Side-chain replacements in a minibinder against a Thalassomonas DUF2249 domain-containing protein

The site on this DUF2249 domain-containing protein from Thalassomonas poses a problem of mixed chemistry. Methionines, leucines, prolines and a tryptophan lie close to lysine, arginine and acidic side chains, so a binder has to cover nonpolar surface while leaving charged groups paired or in water. All structures here are computed, and every change in binding is a prediction, not a measurement.

Target sequence: MDEIYLDVSELAPPDPMSKILMALAELQAGQYLRVAHSREPVPLYEKLQPAGWGYSCQVNSPDAANQGAENPNTAIRYFIYIYRLAEQDRLLDYLLATDKARL

Starting binder, 84 residues: NEEEEEEEEELWEELLEAIGILEIFRDAMLEEMKEELEEALEEGEEDYEEAEEIMIRYAKVLFPTALKFLLKLINAVEEVMEEQ

Predicted complex (target, then binder):
Amino acid sequence: MDEIYLDVSELAPPDPMSKILMALAELQAGQYLRVAHSREPVPLYEKLQPAGWGYSCQVNSPDAANQGAENPNTAIRYFIYIYRLAEQDRLLDYLLATDKARL
Amino acid sequence: NEEEEEEEEELWEELLEAIGILEIFRDAMLEEMKEELEEALEEGEEDYEEAEEIMIRYAKVLFPTALKFLLKLINAVEEVMEEQ
């Protein structure tokens, strides 16, 4: 599977939500979205699952897993993963096989 | 024609997914705007200038984004119809 990375951590509402949803509209089969964000996009969460999308939120904290992170910016407080529910098992297998189990 | 039926099913599935994303866009954006407006118009501390700024900020995003998405859907449908 392929990761599509989107950093909206320095944007003010409504721009983060707009960019996330545009990225979902362009997301191809076998791709999943990883969003770097300054806040949890809570209004998004309850809408995703009824529409066939899964999500997972990871709090960004200083640890060894973030060594060499592309964005050293402290505005990134969360990573949100968004994926098609139909691909959930495939994504889990992919992340375990690549030692990226963060769902 | 079985091939035509499969193409129609794929278009329908793409349309349903796109409609679902558009509905998420509408609902999540409006909910976010509503939360900001409720804070700005809190009873006894109403700030109508802030409320106007909030509405303008969301309006600048809502219409153009929805239009771009709908145009992508229309083009996809037209491509399938031209194969008929």

The binder presents two helices. In the starting model, helix 1 runs from target Trp53 and Arg84, across Leu21, to Met17, Pro43 and Lys47, while helix 2 runs from target Pro13 and Pro14, past Ser18 and Met22, to Glu26. Each candidate is made from and compared with the parent sequence, the best design up to that point, and its replacements are carried forward only if it improves on that parent.

1. D27S has essentially no predicted effect. Aspartate and serine at this helix 1 position both rest against target Lys47, and binder Glu36 picks up a contact with target Pro13. The aspartate forms no salt bridge in this parent, which may be why its charge is dispensable. Asp27 stays in the binder.

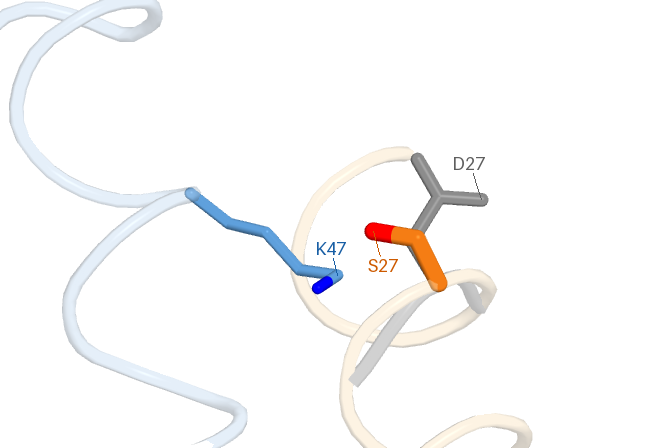
D27S beside target Lys47, with the old side chain in gray, the new one in orange and the target residue in blue. Here and below, any dashes link polar atoms that lie close in one sampled model; the description keeps to bonds found in a majority of the models.

2. E17A, F25I and E32L together give a large predicted loss. In the parent, binder Glu17 lies against target Trp53 and pairs with Arg84, binder Phe25 covers target Leu21, and binder Glu32 grazes the region around target Pro13 and Arg39. The candidate cannot be placed reliably on the target, so its contacts are unknown. Removal of the salt bridge is a plausible contributor, but the replacements cannot be judged separately, and all are dropped.

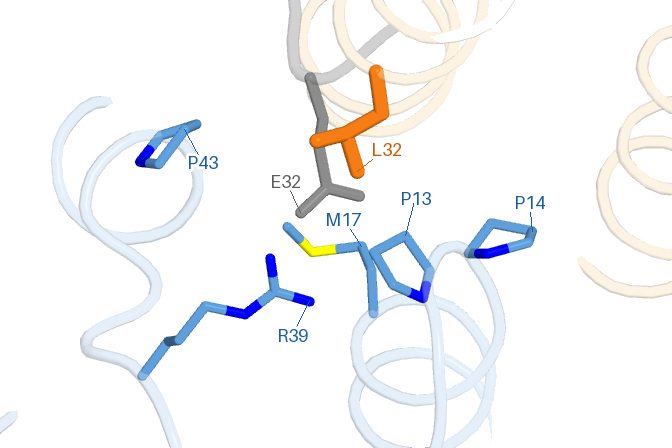
E32L with target Pro13, Pro14, Met17, Arg39 and Pro43.

3. The candidate carrying D27Y, M29L and E32K underperforms in silico. Binder Tyr27 reaches target Pro43 as well as Lys47. Binder Leu29 keeps the methionine's contact with target Met17 but trades Pro14 for Ser18 and Leu21, and binder Lys32 finds no lasting partner. Helix 2 gains some packing, while binder Ile21 loses target Leu24 and binder Glu31 loses target Pro43. The shifted packing or a positive charge near target Arg39 could be responsible.

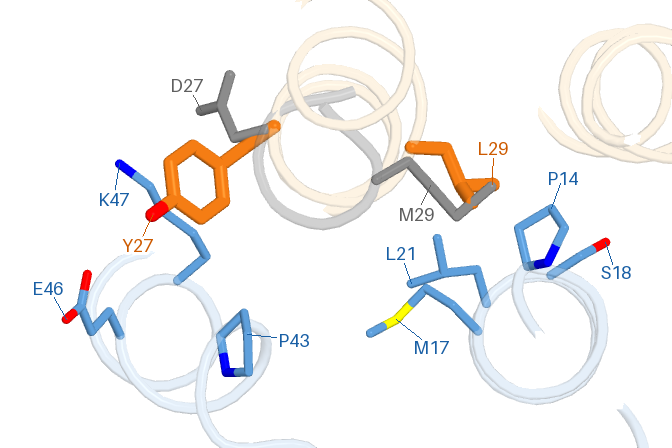
M29L and D27Y with target Pro14, Met17, Ser18, Leu21, Pro43, Glu46 and Lys47.

4. I24V is computed to be neutral. Binder Ile24 touches target Leu21, Lys47, Leu48 and Ala51, whereas valine, one carbon smaller, reaches only Leu21 and Lys47. The extra reach of isoleucine therefore seems to contribute little here. The parent sequence is unchanged.

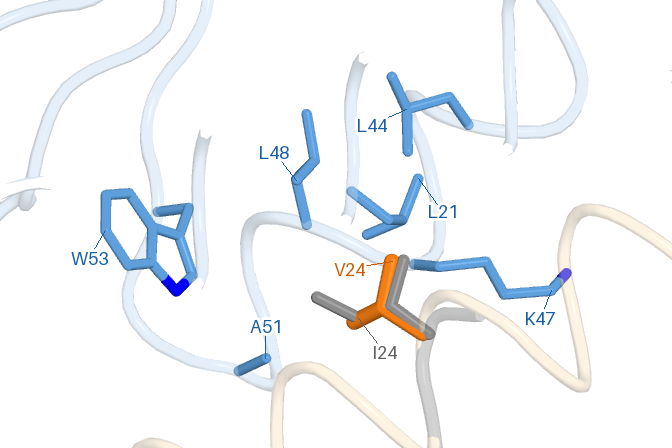
I24V among target Leu21, Leu44, Lys47, Leu48, Ala51 and Trp53.

5. For R57F, the predicted effect is strongly negative. Binder Arg57, on helix 2, hydrogen-bonds to the backbone of target Pro13 and lies against Pro14. With phenylalanine, no dependable bound arrangement emerges. An aromatic ring can pack against proline but cannot donate that hydrogen bond, which suggests that the arginine helps to locate the binder on this loop.

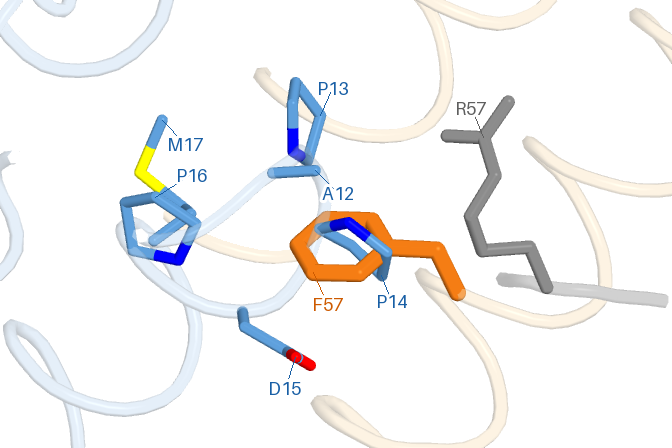
R57F, with the candidate laid onto the parent's pose, beside target Ala12, Pro13, Pro14, Asp15, Pro16 and Met17.

6. A28L gives a predicted gain. Binder Ala28, on helix 1, touches only target Met17, while leucine extends to Pro43, Leu44 and Lys47 as well. Nearby, binder Asp27 moves from packing to a salt bridge with target Lys47, binder Phe25 gains target Ser18, and binder Ile24 loses target Leu48 and Ala51. The benefit may come from covering this largely nonpolar patch or from the adjustments around it. This candidate becomes the parent sequence.

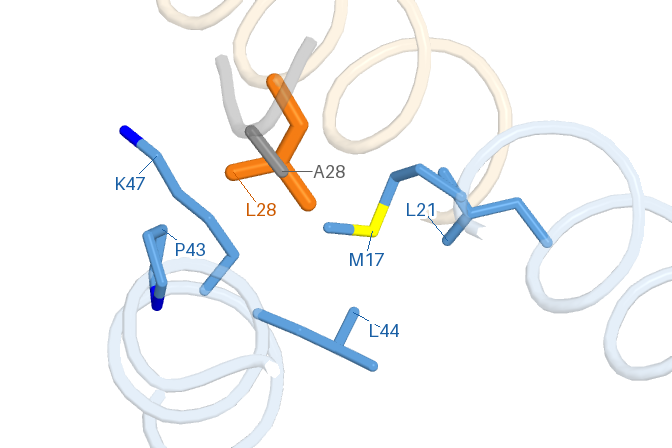
A28L with target Met17, Leu21, Pro43, Leu44 and Lys47.

7. With A18N, I21L and F25L, the candidate outperforms its parent in silico. Binder Asn18 brushes target Ala25, where alanine had no regular contact. The new leucines keep their predecessors' partners: target Leu24, Ala25 and Trp53 for position 21, and target Ser18 and Leu21 for position 25. Binder Phe69 now also reaches target Leu21. A closer fit over much the same surface is a reasonable inference, although no single replacement can take the credit. All three are carried forward.

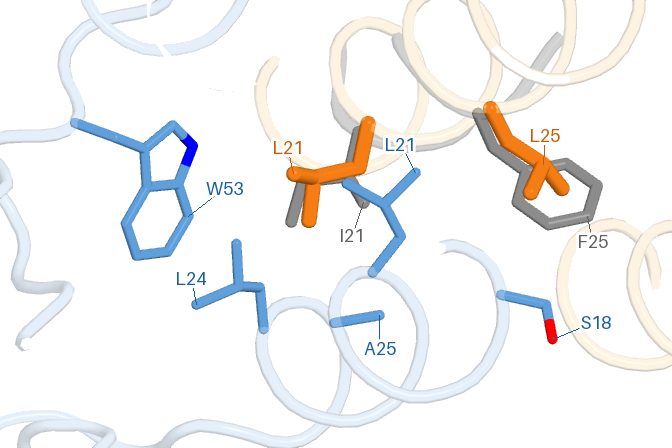
I21L and F25L with target Ser18, Leu21, Leu24, Ala25 and Trp53.

8. L62D is computed to be highly unfavorable. Binder Leu62, on helix 2, has no persistent contact with the target, yet the candidate yields no trustworthy complex. Interface contacts do not explain this. Aspartate is charged and a poor helix former, so it may disturb the binder's own fold.

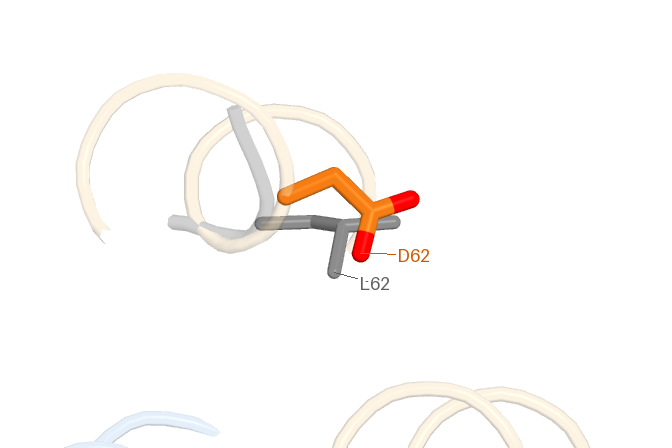
L62D, with no target residue close enough to be drawn.

9. The L21M candidate is expected to be a much weaker binder. Methionine keeps target Leu24 and Trp53 but exchanges target Ala25 for target Leu21, and binder Glu17 no longer lies against target Trp53. Being nonpolar is apparently not enough at this position. A branched side chain may seat this part of helix 1 better than a flexible, unbranched one, and leucine is retained.

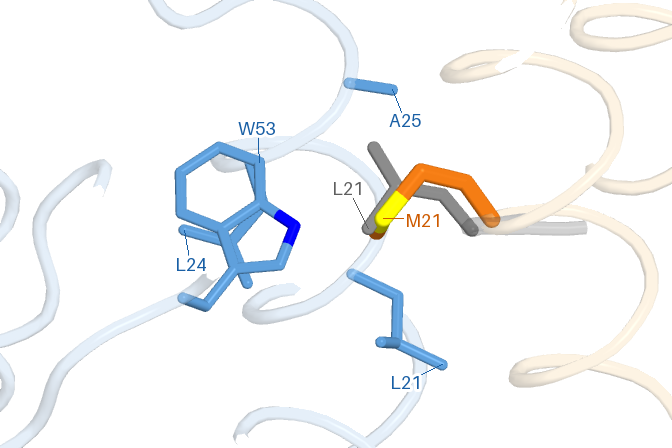
L21M with target Leu21, Leu24, Ala25 and Trp53.

10. The predicted effect of P64E is positive. Neither proline nor glutamate at this binder position makes sustained contact with the target, so the cause is probably indirect. Proline lacks the backbone NH needed for helical hydrogen bonding, and replacing it may steady helix 2 next to binder Thr65, which faces target Ser18. Glu64 enters the parent sequence.

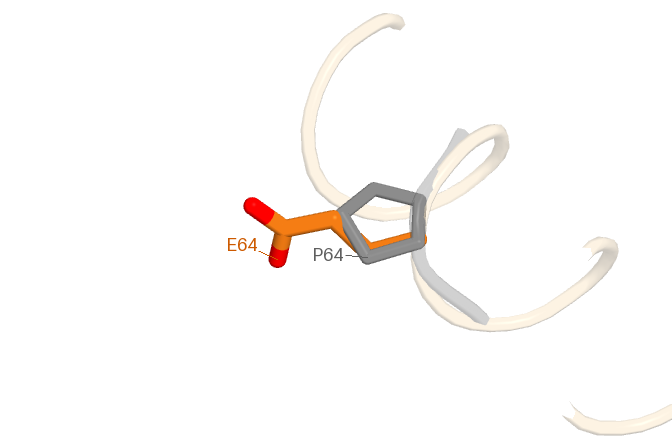
P64E, with no target residue near enough to be shown.

11. E17P produces a predicted loss. Binder Glu17 packs against target Trp53 and forms a salt bridge with Arg84, and proline maintains neither interaction. Proline may also distort helix 1, so the cost of the lost contacts cannot be separated from a possible backbone effect. The glutamate is kept.

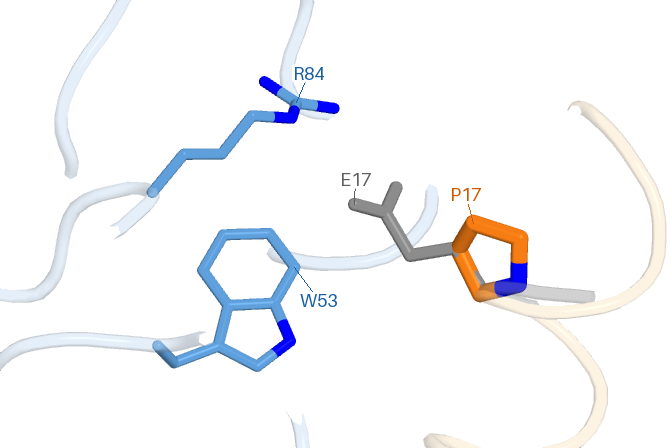
E17P beside target Trp53 and Arg84.

12. K68R performs about as well as the parent in silico. Arginine preserves the lysine's packing against target Met22 and adds a salt bridge to target Glu26. Meanwhile, binder Met29 loses target Met17 and binder Phe69 loses target Leu21. These changes may cancel, or an ion pair at the edge of the site may simply be worth little in water. The replacement is not adopted.

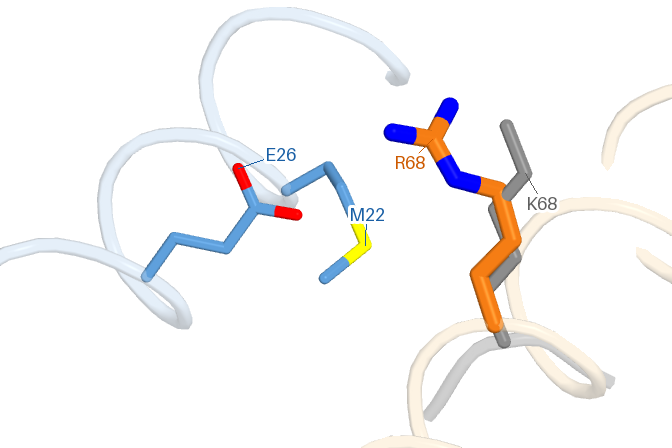
K68R beside target Met22 and Glu26.

13. I24E brings a large predicted loss. In the parent, binder Ile24 sits against target Leu21 and Lys47, whereas the glutamate candidate has no well-defined position on the target. Although that lysine might seem a natural partner, a carboxylate here would probably have to shed water against nonpolar surface. This reading also fits the earlier tolerance of valine.

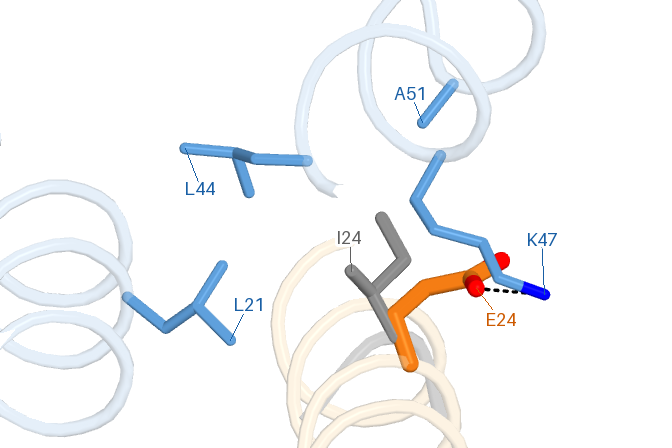
I24E with target Leu21, Leu44, Lys47 and Ala51.

14. The combination of L21F, I24V and M29I underperforms by a wide margin in silico. Binder Phe21 and Val24 keep the partners of the residues they replace, while binder Ile29 holds target Pro14 and Met17 but loses Ser18. Some packing appears at binder Asp27, Glu32 and Thr65, but binder Glu17 comes away from target Trp53 and binder Arg57 from target Pro14. Valine alone is neutral in an earlier parent, so suspicion falls on the bulky ring or the β-branched isoleucine, though neither is isolated. None is kept.

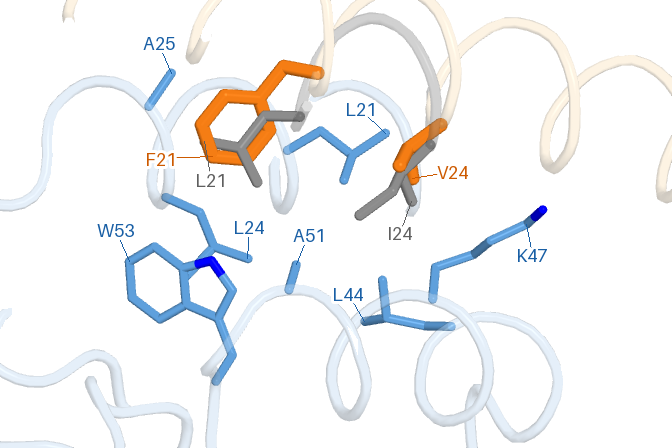
L21F and I24V with target Leu21, Leu24, Ala25, Leu44, Lys47, Ala51 and Trp53.

15. L28Y is computed to be favorable. Tyrosine meets the same target residues as leucine: Met17, Pro43, Leu44 and Lys47. Binder Ile24 regains target Leu48, binder Thr65 gains target Met22, and binder Asp27 returns from a salt bridge to packing with target Lys47. Aromatic rings often sit well against proline and methionine, but the gain could equally arise from these shifts elsewhere. Tyr28 joins the parent sequence.

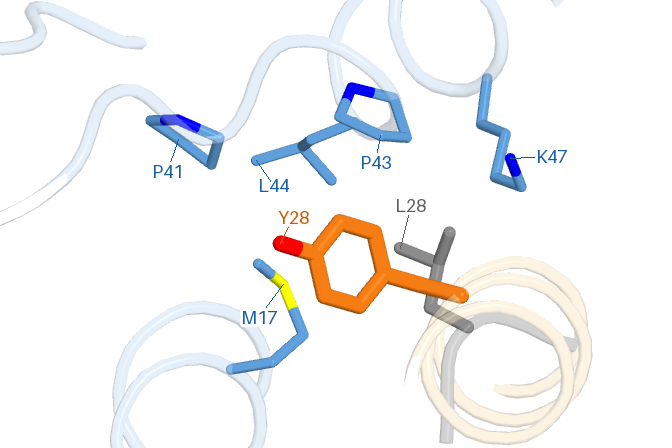
L28Y with target Met17, Pro41, Pro43, Leu44 and Lys47.

16. K34M leaves predicted binding about where it was. Neither lysine nor methionine at this helix 1 position engages the target consistently, so removing the charge has no evident bearing on the interface. The parent sequence keeps its lysine.

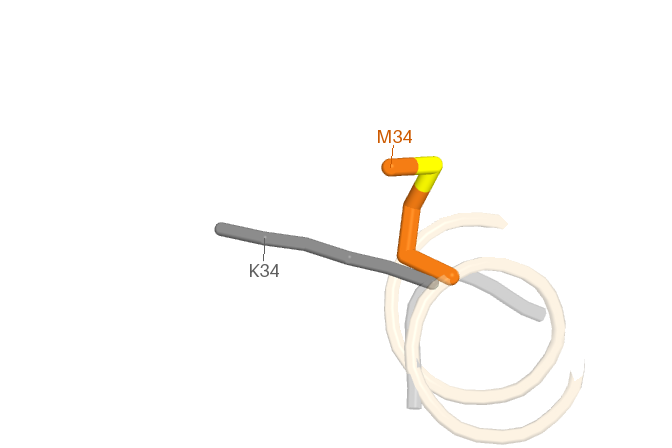
K34M, with no target residue within drawing range.

17. E8L gives neither a predicted gain nor a loss. This position, early in helix 1, has no regular target partner before or after the replacement. The added nonpolar side chain presumably has nothing on the target to cover, and the glutamate stays.

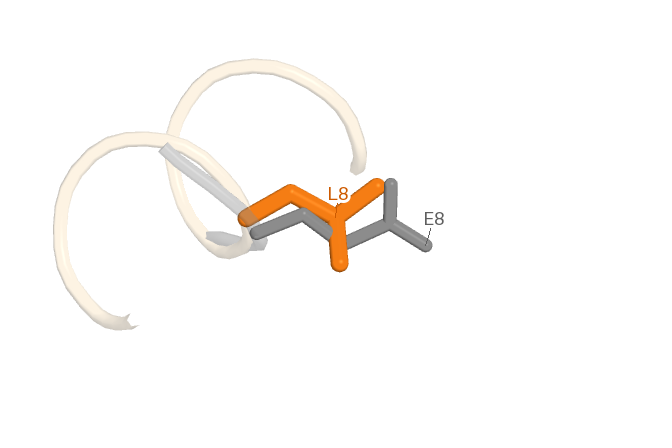
E8L, with no target residue close enough to appear.

18. For Y28S, the predicted effect is roughly neutral. Serine keeps target Met17 but gives up Pro43, Leu44 and Lys47. Binder Glu31 now touches target Pro43 and binder Leu21 reaches target Leu21, while binder Glu32 loses target Pro13. Neighbors may compensate for the missing ring, but the contacts do not fully explain the result. Because so small a residue matches tyrosine, bulk alone cannot account for the earlier gains at this position. Tyrosine is retained.

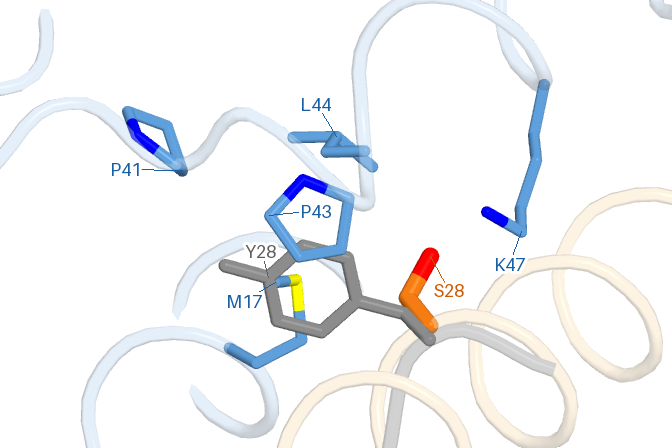
Y28S with target Met17, Pro41, Pro43, Leu44 and Lys47.

The best design overall is candidate 15. It differs from the start by A18N, I21L, F25L, A28Y and P64E, and is expected to be a much stronger binder, with a confidently modelled interface.

Final binder sequence: NEEEEEEEEELWEELLENIGLLEILRDYMLEEMKEELEEALEEGEEDYEEAEEIMIRYAKVLFETALKFLLKLINAVEEVMEEQ

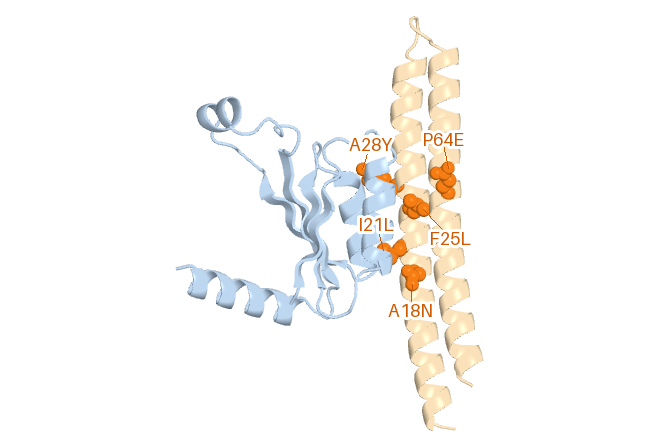
The whole final complex, with the target in pale blue, the binder in pale orange and the side chains that differ from the start as orange spheres.

For this target, the predictions favor a nonpolar face on helix 1, built from binder positions 21, 24, 25, 28 and 29 and laid over target Met17, Leu21, Leu24, Trp53 and the Pro43 to Leu48 stretch. Leucines at binder positions 21 and 25 do well as part of a joint replacement. Position 21 appears sensitive to shape, since methionine there is strongly disfavored, as is a combination containing phenylalanine. Position 24 accepts isoleucine or valine but not glutamate. Methionine remains at 29, where alternatives appear only in combinations. At 28, tyrosine improves on leucine and leucine on alanine, yet serine matches tyrosine in the final background, so a large side chain is not required.

Around this face, the predictions favor keeping binder Glu17 against target Trp53 and Arg84, and binder Arg57 as a hydrogen-bond donor to the backbone of target Pro13. The final model also pairs binder Glu32 with target Arg39 and binder Thr65 with target Ser18, sets binder Tyr58 and Val61 on target Pro14, and places binder Phe69 over target Leu21, Met22 and Ala25, although none of these is tested alone. Away from the interface, the computed results support leucine over aspartate at binder position 62 and argue against helical prolines at 17 and 64. Little is predicted to come from an added salt bridge at binder position 68 or from nonpolar side chains at 8 and 34.